Engineer: A loop proline sits amid the site our antibody Fv faces on the DUF2019 domain-containing protein from Afipia carboxidovorans.

Target: MNALQNMTVEELVQLFSEITAKQGDALRHYKIQQYKKLFAQMMGVANELKSRPGDQRRALMVLYEHPLPKVRLMAAHMTLALAYPAARAVIQNIVDKKEWPFAGDAGMTLDNLDSGFYKPT

Starting antibody: VH: QVQLVESGGGLVQPGGSLRLSCAASGFTFSKYAMSWVRQAPGKGLEWVSAIGAFLGTTYYADSVKGRFTISRDNSKNTLYLQMNSLRAEDTAVYYCARDKGPVGPFTGLDVWGQGTLVTVSS VL: QSALTQPASVSGSPGQSITISCTGTSSDVGNEYSVSWYQQHPGKAPKLMIYGVSKRPSGVSNRFSGSKSGNTASLTISGLQAGDEADYYCSSLASNELGSVFGTGTKVEIK

Predicted starting complex, target first:
């Protein structure tokens, strides 16, 4: 993969969606080392978007309507600091629609947001 | 203009192999997830396989898993389907299709080729 | 086998509205983002008419609308015209989230 800094925002959003889709498969099949690698790759993409003028993580909001719940969940996580009401609603919807296995993590995220334990940046 | 053109279909005996190609033009092929969809004569649509744009993650219907392999060559703007261990029930028109952007896979197939016929005689 | 069930045919008169249903288990039609509808004329490739349950691609007439209630998605064609006579397929994310499934298909006939 070429350096992330050479990719457009649109390409980074597409890459983010493919990484997080594969995270869902990795979790479903208990591929823990693959999941950790994918998590690091996801954070690399998010940090590249964050470092661009105007904090381009906002572009991940197009993923709020992605068919795969893991993609929606992680896009919401990365945008909580930028668009809290919309990102929170995405996380809440995963809980409300009972989209297992991710509904558990989504519920815990909401609890940690409400308690103040999780402070998005 | 945005276009997908399939080729490589033909007549093959059960147990045989065939490789389909799909040439893309008029758009930045490397940015899009792609799918193969087939349609047996007089029957409905059946999704076969998909491939991601950047990670190359592959997906297969249970009916073809282990026998078919999807691949892409972004430098040639070409999608491929390698079909092995062919069976009579694989007889169909095979379509190449683009998953709509900006994000795939599975967001909707917005560009389709004209299809190529694969016949597995039994 | 497809896990999404559609009626084999639906008919209507010119100018009327018709609705095509697409029903699966909650997993197969299970979220508001994953339903698409395709139109296919004889001998032609399918055309995307609706994605994300209710969204129309550019160039698709507003006579076509989509909706979802529970485990059933619906395509409604208003102002029925001769050119609408075709086969229609729904599609959704598979229950294991590792692929797509198509519905059984509905032939729309103009009488």
């Amino acid at each position: 993969m070429n350096a992330l800094q050479n990719m457009t925002v649109e390409e980074l959003v597409q890459l983010f969606s493919e990484i997080t889709a594969k995270q869902g498969d990795a979790l479903r099949h208990y591929k823990i080392q693959q999941y950790k690698k994918l998590f690091a790759q996801m954070m690399g993409v998010a940090n590249e978007l964050k470092s661009r003028p105007g904090d381009q993580r906002r572009a991940l909001m197009v993923l709020y309507e992605h068919p795969l719940p893991k993609v929606r969940l992680m896009a919401a996580h990365m945008t909580l600091a930028l668009a809290y009401p919309a990102a929170r609603a995405v996380i809440q919807n995963i809980v409300d629609k009972k989209e297992w296995p991710f509904a558990g993590d989504a519920g815990m995220t909401l609890d940690n947001l409400d308690s103040g334990f999780y402070k998005p940046t | 203009q945005v276009q997908l053109v399939e080729s490589g279909g033909g007549l093959v005996q059960p147990g045989g192999s065939l490789r389909l190609s799909c040439a893309a033009s008029g758009f930045t092929f490397s940015k899009y997830a792609m799918s193969w969809v087939r349609q047996a004569p007089g029957k409905g649509l059946e999704w076969v396989s998909a491939i991601g744009a950047f990670l190359g993650t592959t997906y297969y219907a249970d009916s073809v898993k282990g026998r078919f392999t999807i691949s892409r060559d972004n430098s040639k703007n070409t999608l491929y389907l390698q079909m092995n261990s062919l069976r009579a029930e694989d007889t169909a028109v095979y379509y190449c299709a683009r998953d709509k952007g900006p994000v795939g896979p599975f967001t909707g197939l917005d560009v389709w080729g004209q299809g190529t016929l694969v016949t597995v005689s039994s | 086998q497809s896990a999404l069930t559609q009626p084999a045919s639906v008919s209507g008169s010119p100018g009327q509205s018709i609705t095509i249903s697409c029903t699966g288990t909650s997993s197969d039609v299970g979220n508001e983002y994953s339903v698409s509808w395709y139109q296919q004329h004889p001998g032609k490739a399918p055309k995307l008419m609706i994605y994300g349950v209710s969204k129309r691609p550019s160039g698709v007439s507003n006579r076509f609308s989509g909706s979802k209630s529970g485990n059933t998605a619906s395509l409604t064609i208003s102002g029925l015209q001769a050119g609408d006579e075709a086969d229609y397929y729904c599609s959704s994310l598979a229950s294991n989230e590792l692929g797509s499934v198509f519905g059984t298909g509905t032939k729309v006939e103009i009488k």

Analyst: That is target P67. All structures and binding outcomes here are computational estimates, not measurements. Numbering runs sequentially along each chain; antibody residues are marked heavy or light, and the rest are the target's.

Engineer: The first trial is heavy L55R+V103A. The leucine rests against L15, E18 and I19, the valine against S17, L63 and H66.

Analyst: The predicted effect is strongly negative, so the start remains the reference, our running best. No reliable binding pose emerges. Arginine may suit that partly nonpolar patch poorly, and alanine may leave a gap.

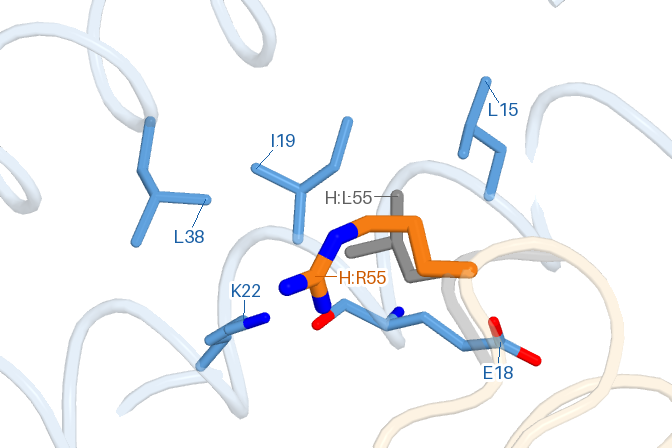
Heavy L55R overlaid on the earlier pose near L15, E18 and I19, with the old side chain gray, the new orange and target residues blue. Here and below, any dashes link polar atoms that lie close in one sampled model; the description keeps to bonds found in a majority of the models.

Engineer: What about heavy D99E+V103P? The aspartate has no stable contact; the valine meets S17, L63 and H66.

Analyst: This is predicted to strengthen binding and becomes the reference. Heavy E99 also lacks a stable contact, while heavy P103 touches L63 and forms a backbone hydrogen bond with H66. Proline may stiffen the loop usefully, though neither mutation is isolated.

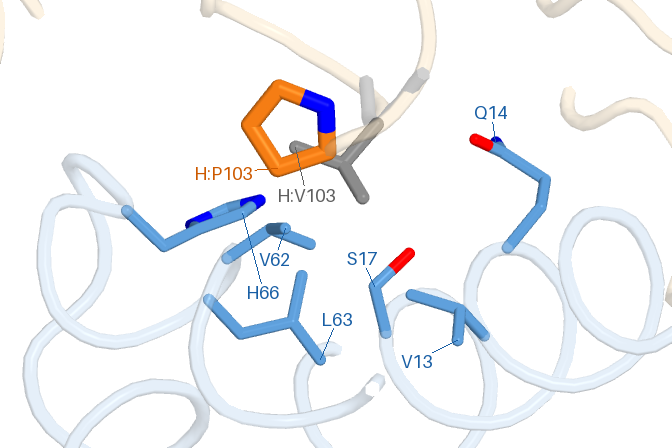
Heavy V103P beside S17, L63 and H66.

Engineer: And heavy F54I+P102V? The phenylalanine covers M7, E11, Q14 and L15; the proline grazes Q14.

Analyst: The pair is predicted to be beneficial and carries forward. Heavy I54 contacts Q14, L15 and E18, keeping the backbone hydrogen bond to E18, while heavy V102 brushes V62. Heavy F106 and light Y33 gain contact with P67, so the loops may seat better overall.

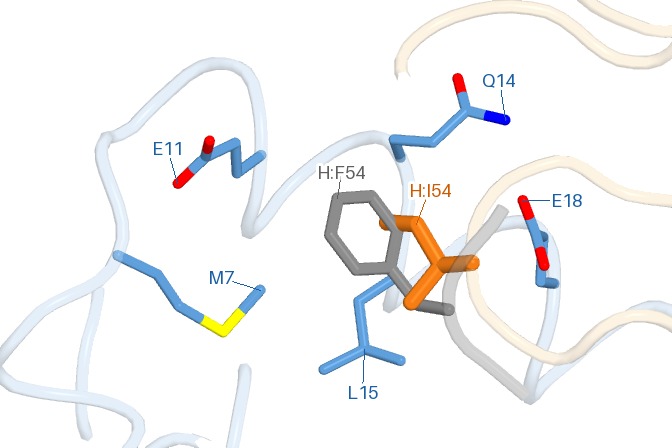
Heavy F54I among Q14, L15 and E18.

Engineer: Light S34L+K55R changes a serine against P67 and a lysine salt-bridged to E65.

Analyst: It is far less likely to bind, by the model, and is dropped. With no dependable pose, crowding by the larger side chains is only a guess.

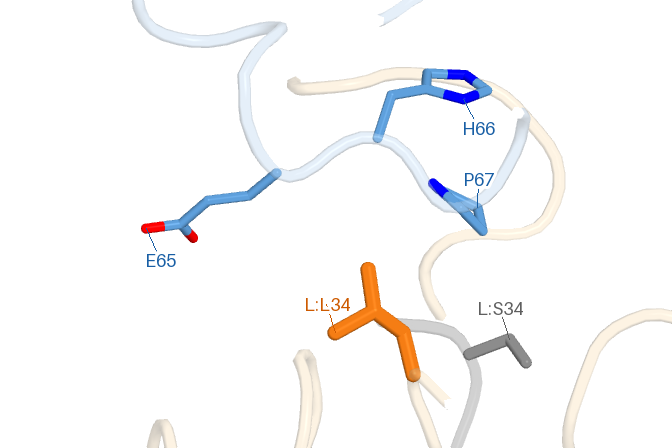
Light S34L near E65, H66 and P67.

Engineer: In light Y33S+L98E, the tyrosine lies against E65, P67 and R72 and hydrogen-bonds to N93; the leucine skims D25 and H29.

Analyst: Predicted binding is much weaker, so the reference stands. Light S33 only grazes K97. Light E98 forms a salt bridge with R28 but sits near the like-charged D25. Losing the ring and adding repulsion could both hurt.

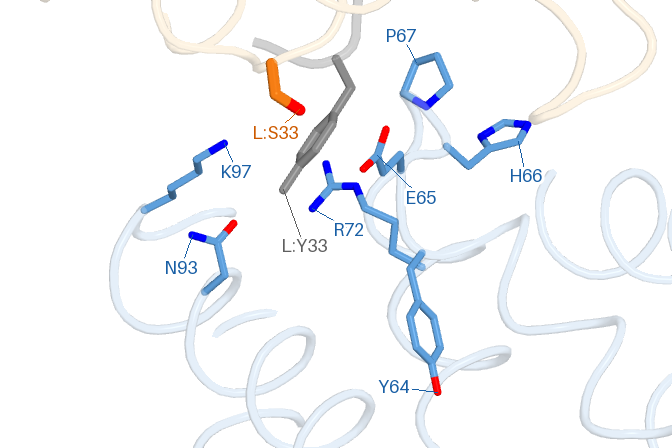
Light Y33S with E65, P67, R72 and N93.

Engineer: How about heavy G52L + light L98S? The glycine hardly reaches E18, and the leucine skims D25 and H29.

Analyst: The predicted effect is positive, making this the reference. Heavy L52 leans on E18, light S98 has no stable contact, and heavy K31 gains a backbone hydrogen bond to Q14. The new leucine plausibly fills space beside E18, but either mutation could contribute.

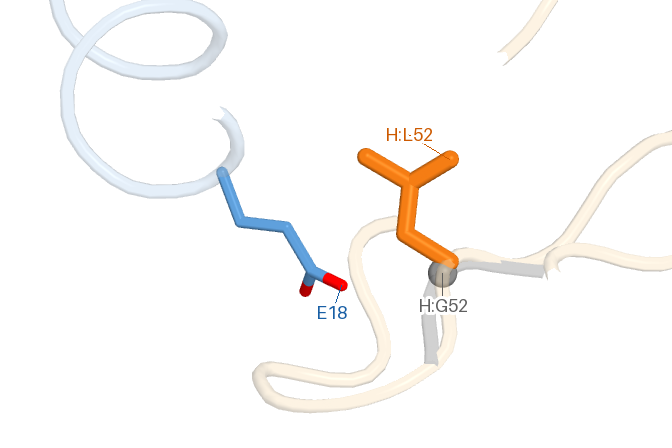
Heavy G52L beside E18.

Engineer: Heavy L52K + light E97Y replaces that leucine on E18 and a glutamate that salt-bridges R28 and touches L68 and P69.

Analyst: It is predicted to be highly deleterious and is not kept. Heavy K52 still contacts E18, while light Y97 meets A21, G24 and L68. Losing the charge pair with R28 is a likely cost.

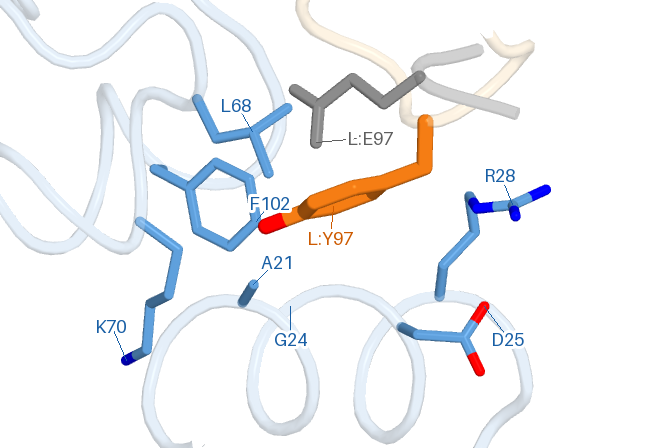
Light E97Y among A21, G24, R28 and L68.

Engineer: And heavy Y32R+F106S? The tyrosine brushes Q14; the phenylalanine covers P67 and L68.

Analyst: The variant is predicted to bind far more weakly, leaving the reference unchanged. Heavy R32 finds no stable partner, and heavy S106 scarcely reaches P67. Serine is probably too small and polar for that nonpolar surface.

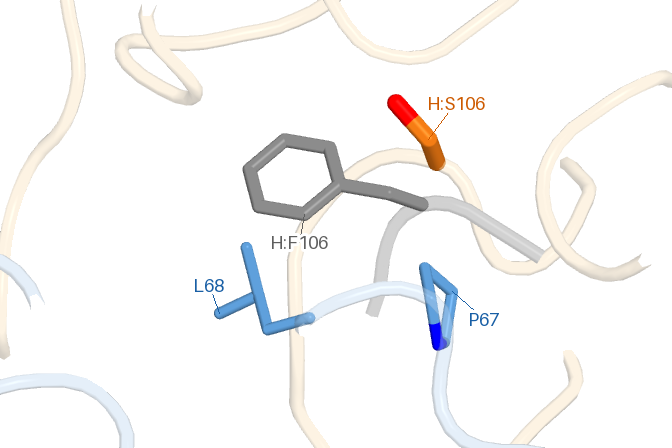
Heavy F106S beside P67 and L68.

Engineer: Heavy L55P+T107L changes the leucine on L15, E18 and I19, and a threonine grazing P67.

Analyst: The predicted effect is sharply negative; neither is retained. No trustworthy pose results. Proline lacks an amide hydrogen and restricts the backbone, so it might disrupt this position's backbone hydrogen bond to E18.

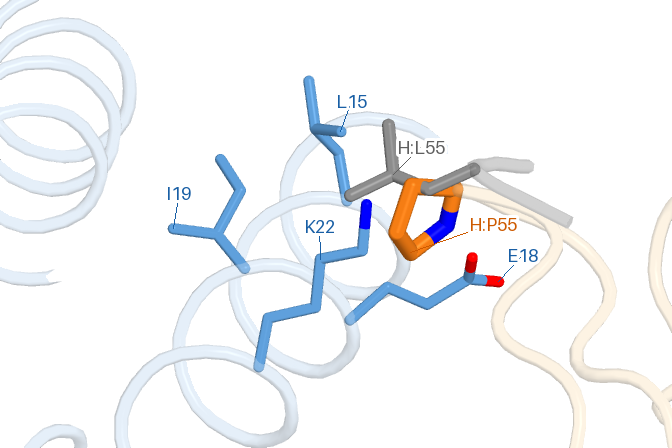
Heavy L55P overlaid on the earlier pose near L15, E18 and I19.

Engineer: What of heavy P103F + light E97G? The proline contacts E65 and H66, the glutamate R28, L68 and P69.

Analyst: This is predicted to weaken binding greatly, so the reference holds. Heavy F103 touches V62 and L63, with backbone hydrogen bonds to Q14, S17 and H66, but light G97 merely brushes R28 and L68. Those gains may not repay the lost salt bridge and loop rigidity.

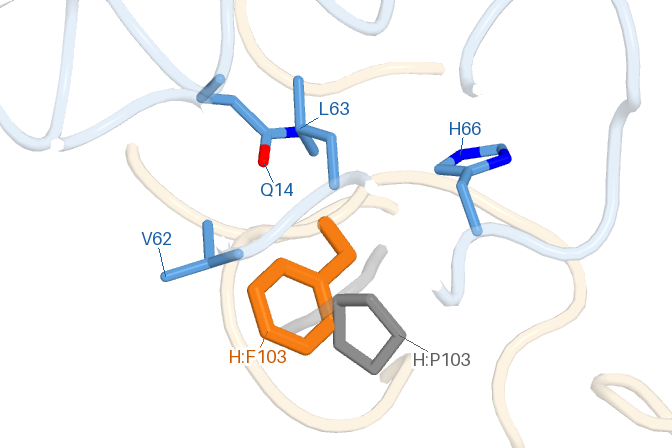
Heavy P103F near V62, L63 and H66, with the old binder overlaid on the new pose.

Engineer: In heavy K31N+L55W, the lysine salt-bridges E10 and hydrogen-bonds to Q14; the leucine occupies its L15, E18 and I19 patch.

Analyst: By the model, binding is much less likely, and the pair is discarded. The antibody docks differently: heavy N31 meets target G104, G107 and M108, and heavy W55 meets L27, R28 and P101. Tryptophan may be too bulky for the original patch.

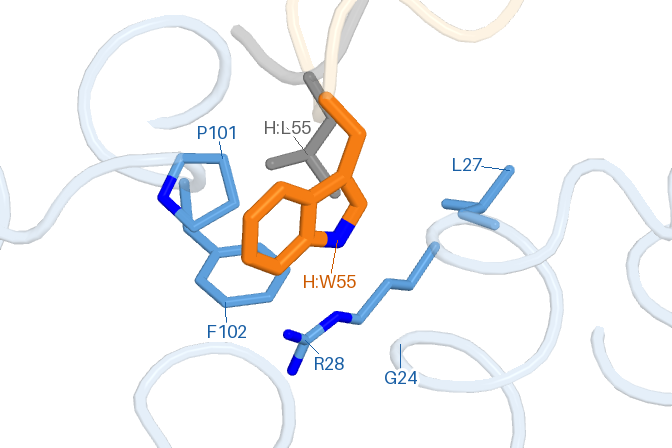
Heavy L55W near L27, R28 and P101, with the old binder overlaid on the new pose.

Engineer: And heavy Y59R + light N31D? The tyrosine skims A21 and L68; the asparagine hydrogen-bonds to the P67 backbone.

Analyst: Predicted binding falls steeply, so the reference stays. Heavy R59 just grazes K22, and light D31 just grazes E99. Aspartate cannot donate a side-chain hydrogen bond to the P67 carbonyl, which may explain the loss.

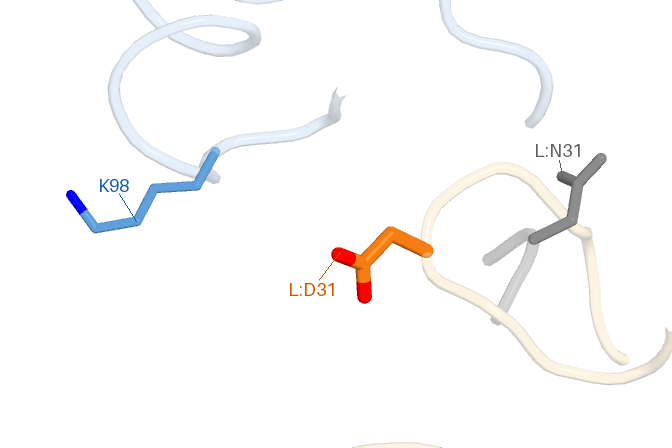
Light N31D near K98, with the old binder overlaid on the new pose.

Engineer: Heavy I54L+F106L replaces the isoleucine on Q14, L15 and E18, and the phenylalanine on P67 and L68.

Analyst: It is predicted to be strongly deleterious and is set aside. Heavy L54 keeps the same partners, but heavy L106 retains only L68, and heavy K31 loses its bonds to E10 and Q14. Shape seems to matter beyond hydrophobicity.

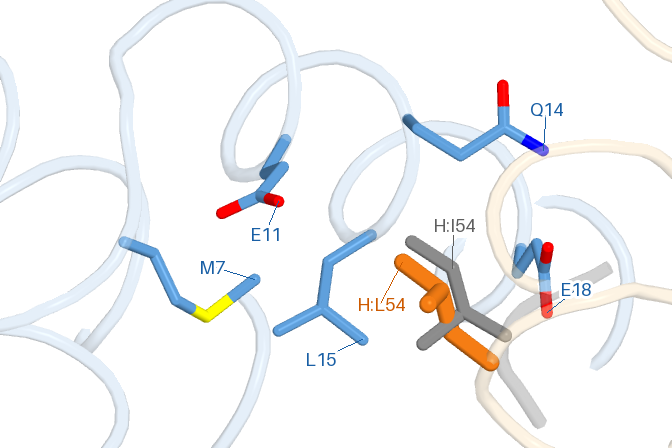
Heavy I54L among Q14, L15 and E18.

Engineer: What about light Y33M+N96S? The tyrosine engages E65, P67, R72 and N93; the asparagine brushes R28.

Analyst: This is predicted to bind much more weakly and is not kept. The pose shifts, with light S96 against D25 and light M33 lacking stable contact. Flexible methionine probably cannot replace a flat ring and its hydroxyl.

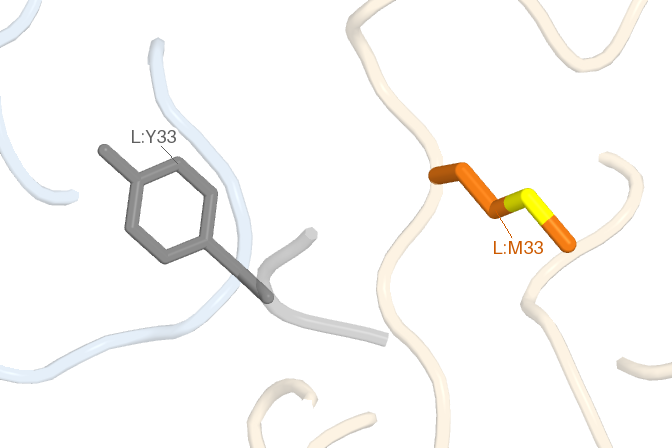
Light Y33M, with the old binder overlaid on the new pose and no target residue close enough to draw.

Engineer: Which design is best overall?

Analyst: The one carrying heavy G52L+F54I+D99E+P102V+V103P and light L98S. It is predicted to bind far more tightly than the start, with a confidently modelled interface.

Final antibody: VH: QVQLVESGGGLVQPGGSLRLSCAASGFTFSKYAMSWVRQAPGKGLEWVSAILAILGTTYYADSVKGRFTISRDNSKNTLYLQMNSLRAEDTAVYYCAREKGVPGPFTGLDVWGQGTLVTVSS VL: QSALTQPASVSGSPGQSITISCTGTSSDVGNEYSVSWYQQHPGKAPKLMIYGVSKRPSGVSNRFSGSKSGNTASLTISGLQAGDEADYYCSSLASNESGSVFGTGTKVEIK

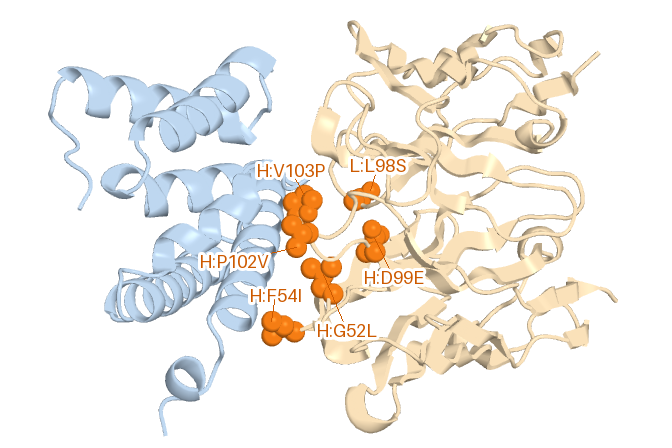
The final complex, with the target pale blue, the binder pale orange and side chains changed from the start as orange spheres.

Engineer: So what does this target want?

Analyst: Mutations come in pairs here, so individual preferences are inferred. Along the E18 helix, the predictions favor aliphatic side chains, heavy L52, I54 and L55, with backbone hydrogen bonds to E18. Around P67, they favor rigid heavy P103, aromatic heavy F106 and light Y33, small light S34, and the hydrogen-bond donor light N31. Complementary charges complete the interface: heavy K31 with E10, light E32 with K97, light K55 with E65, and light E97 with R28. They disfavor arginine, proline or tryptophan at heavy 55, removing either ring from P67, and giving up the salt bridge from light 97.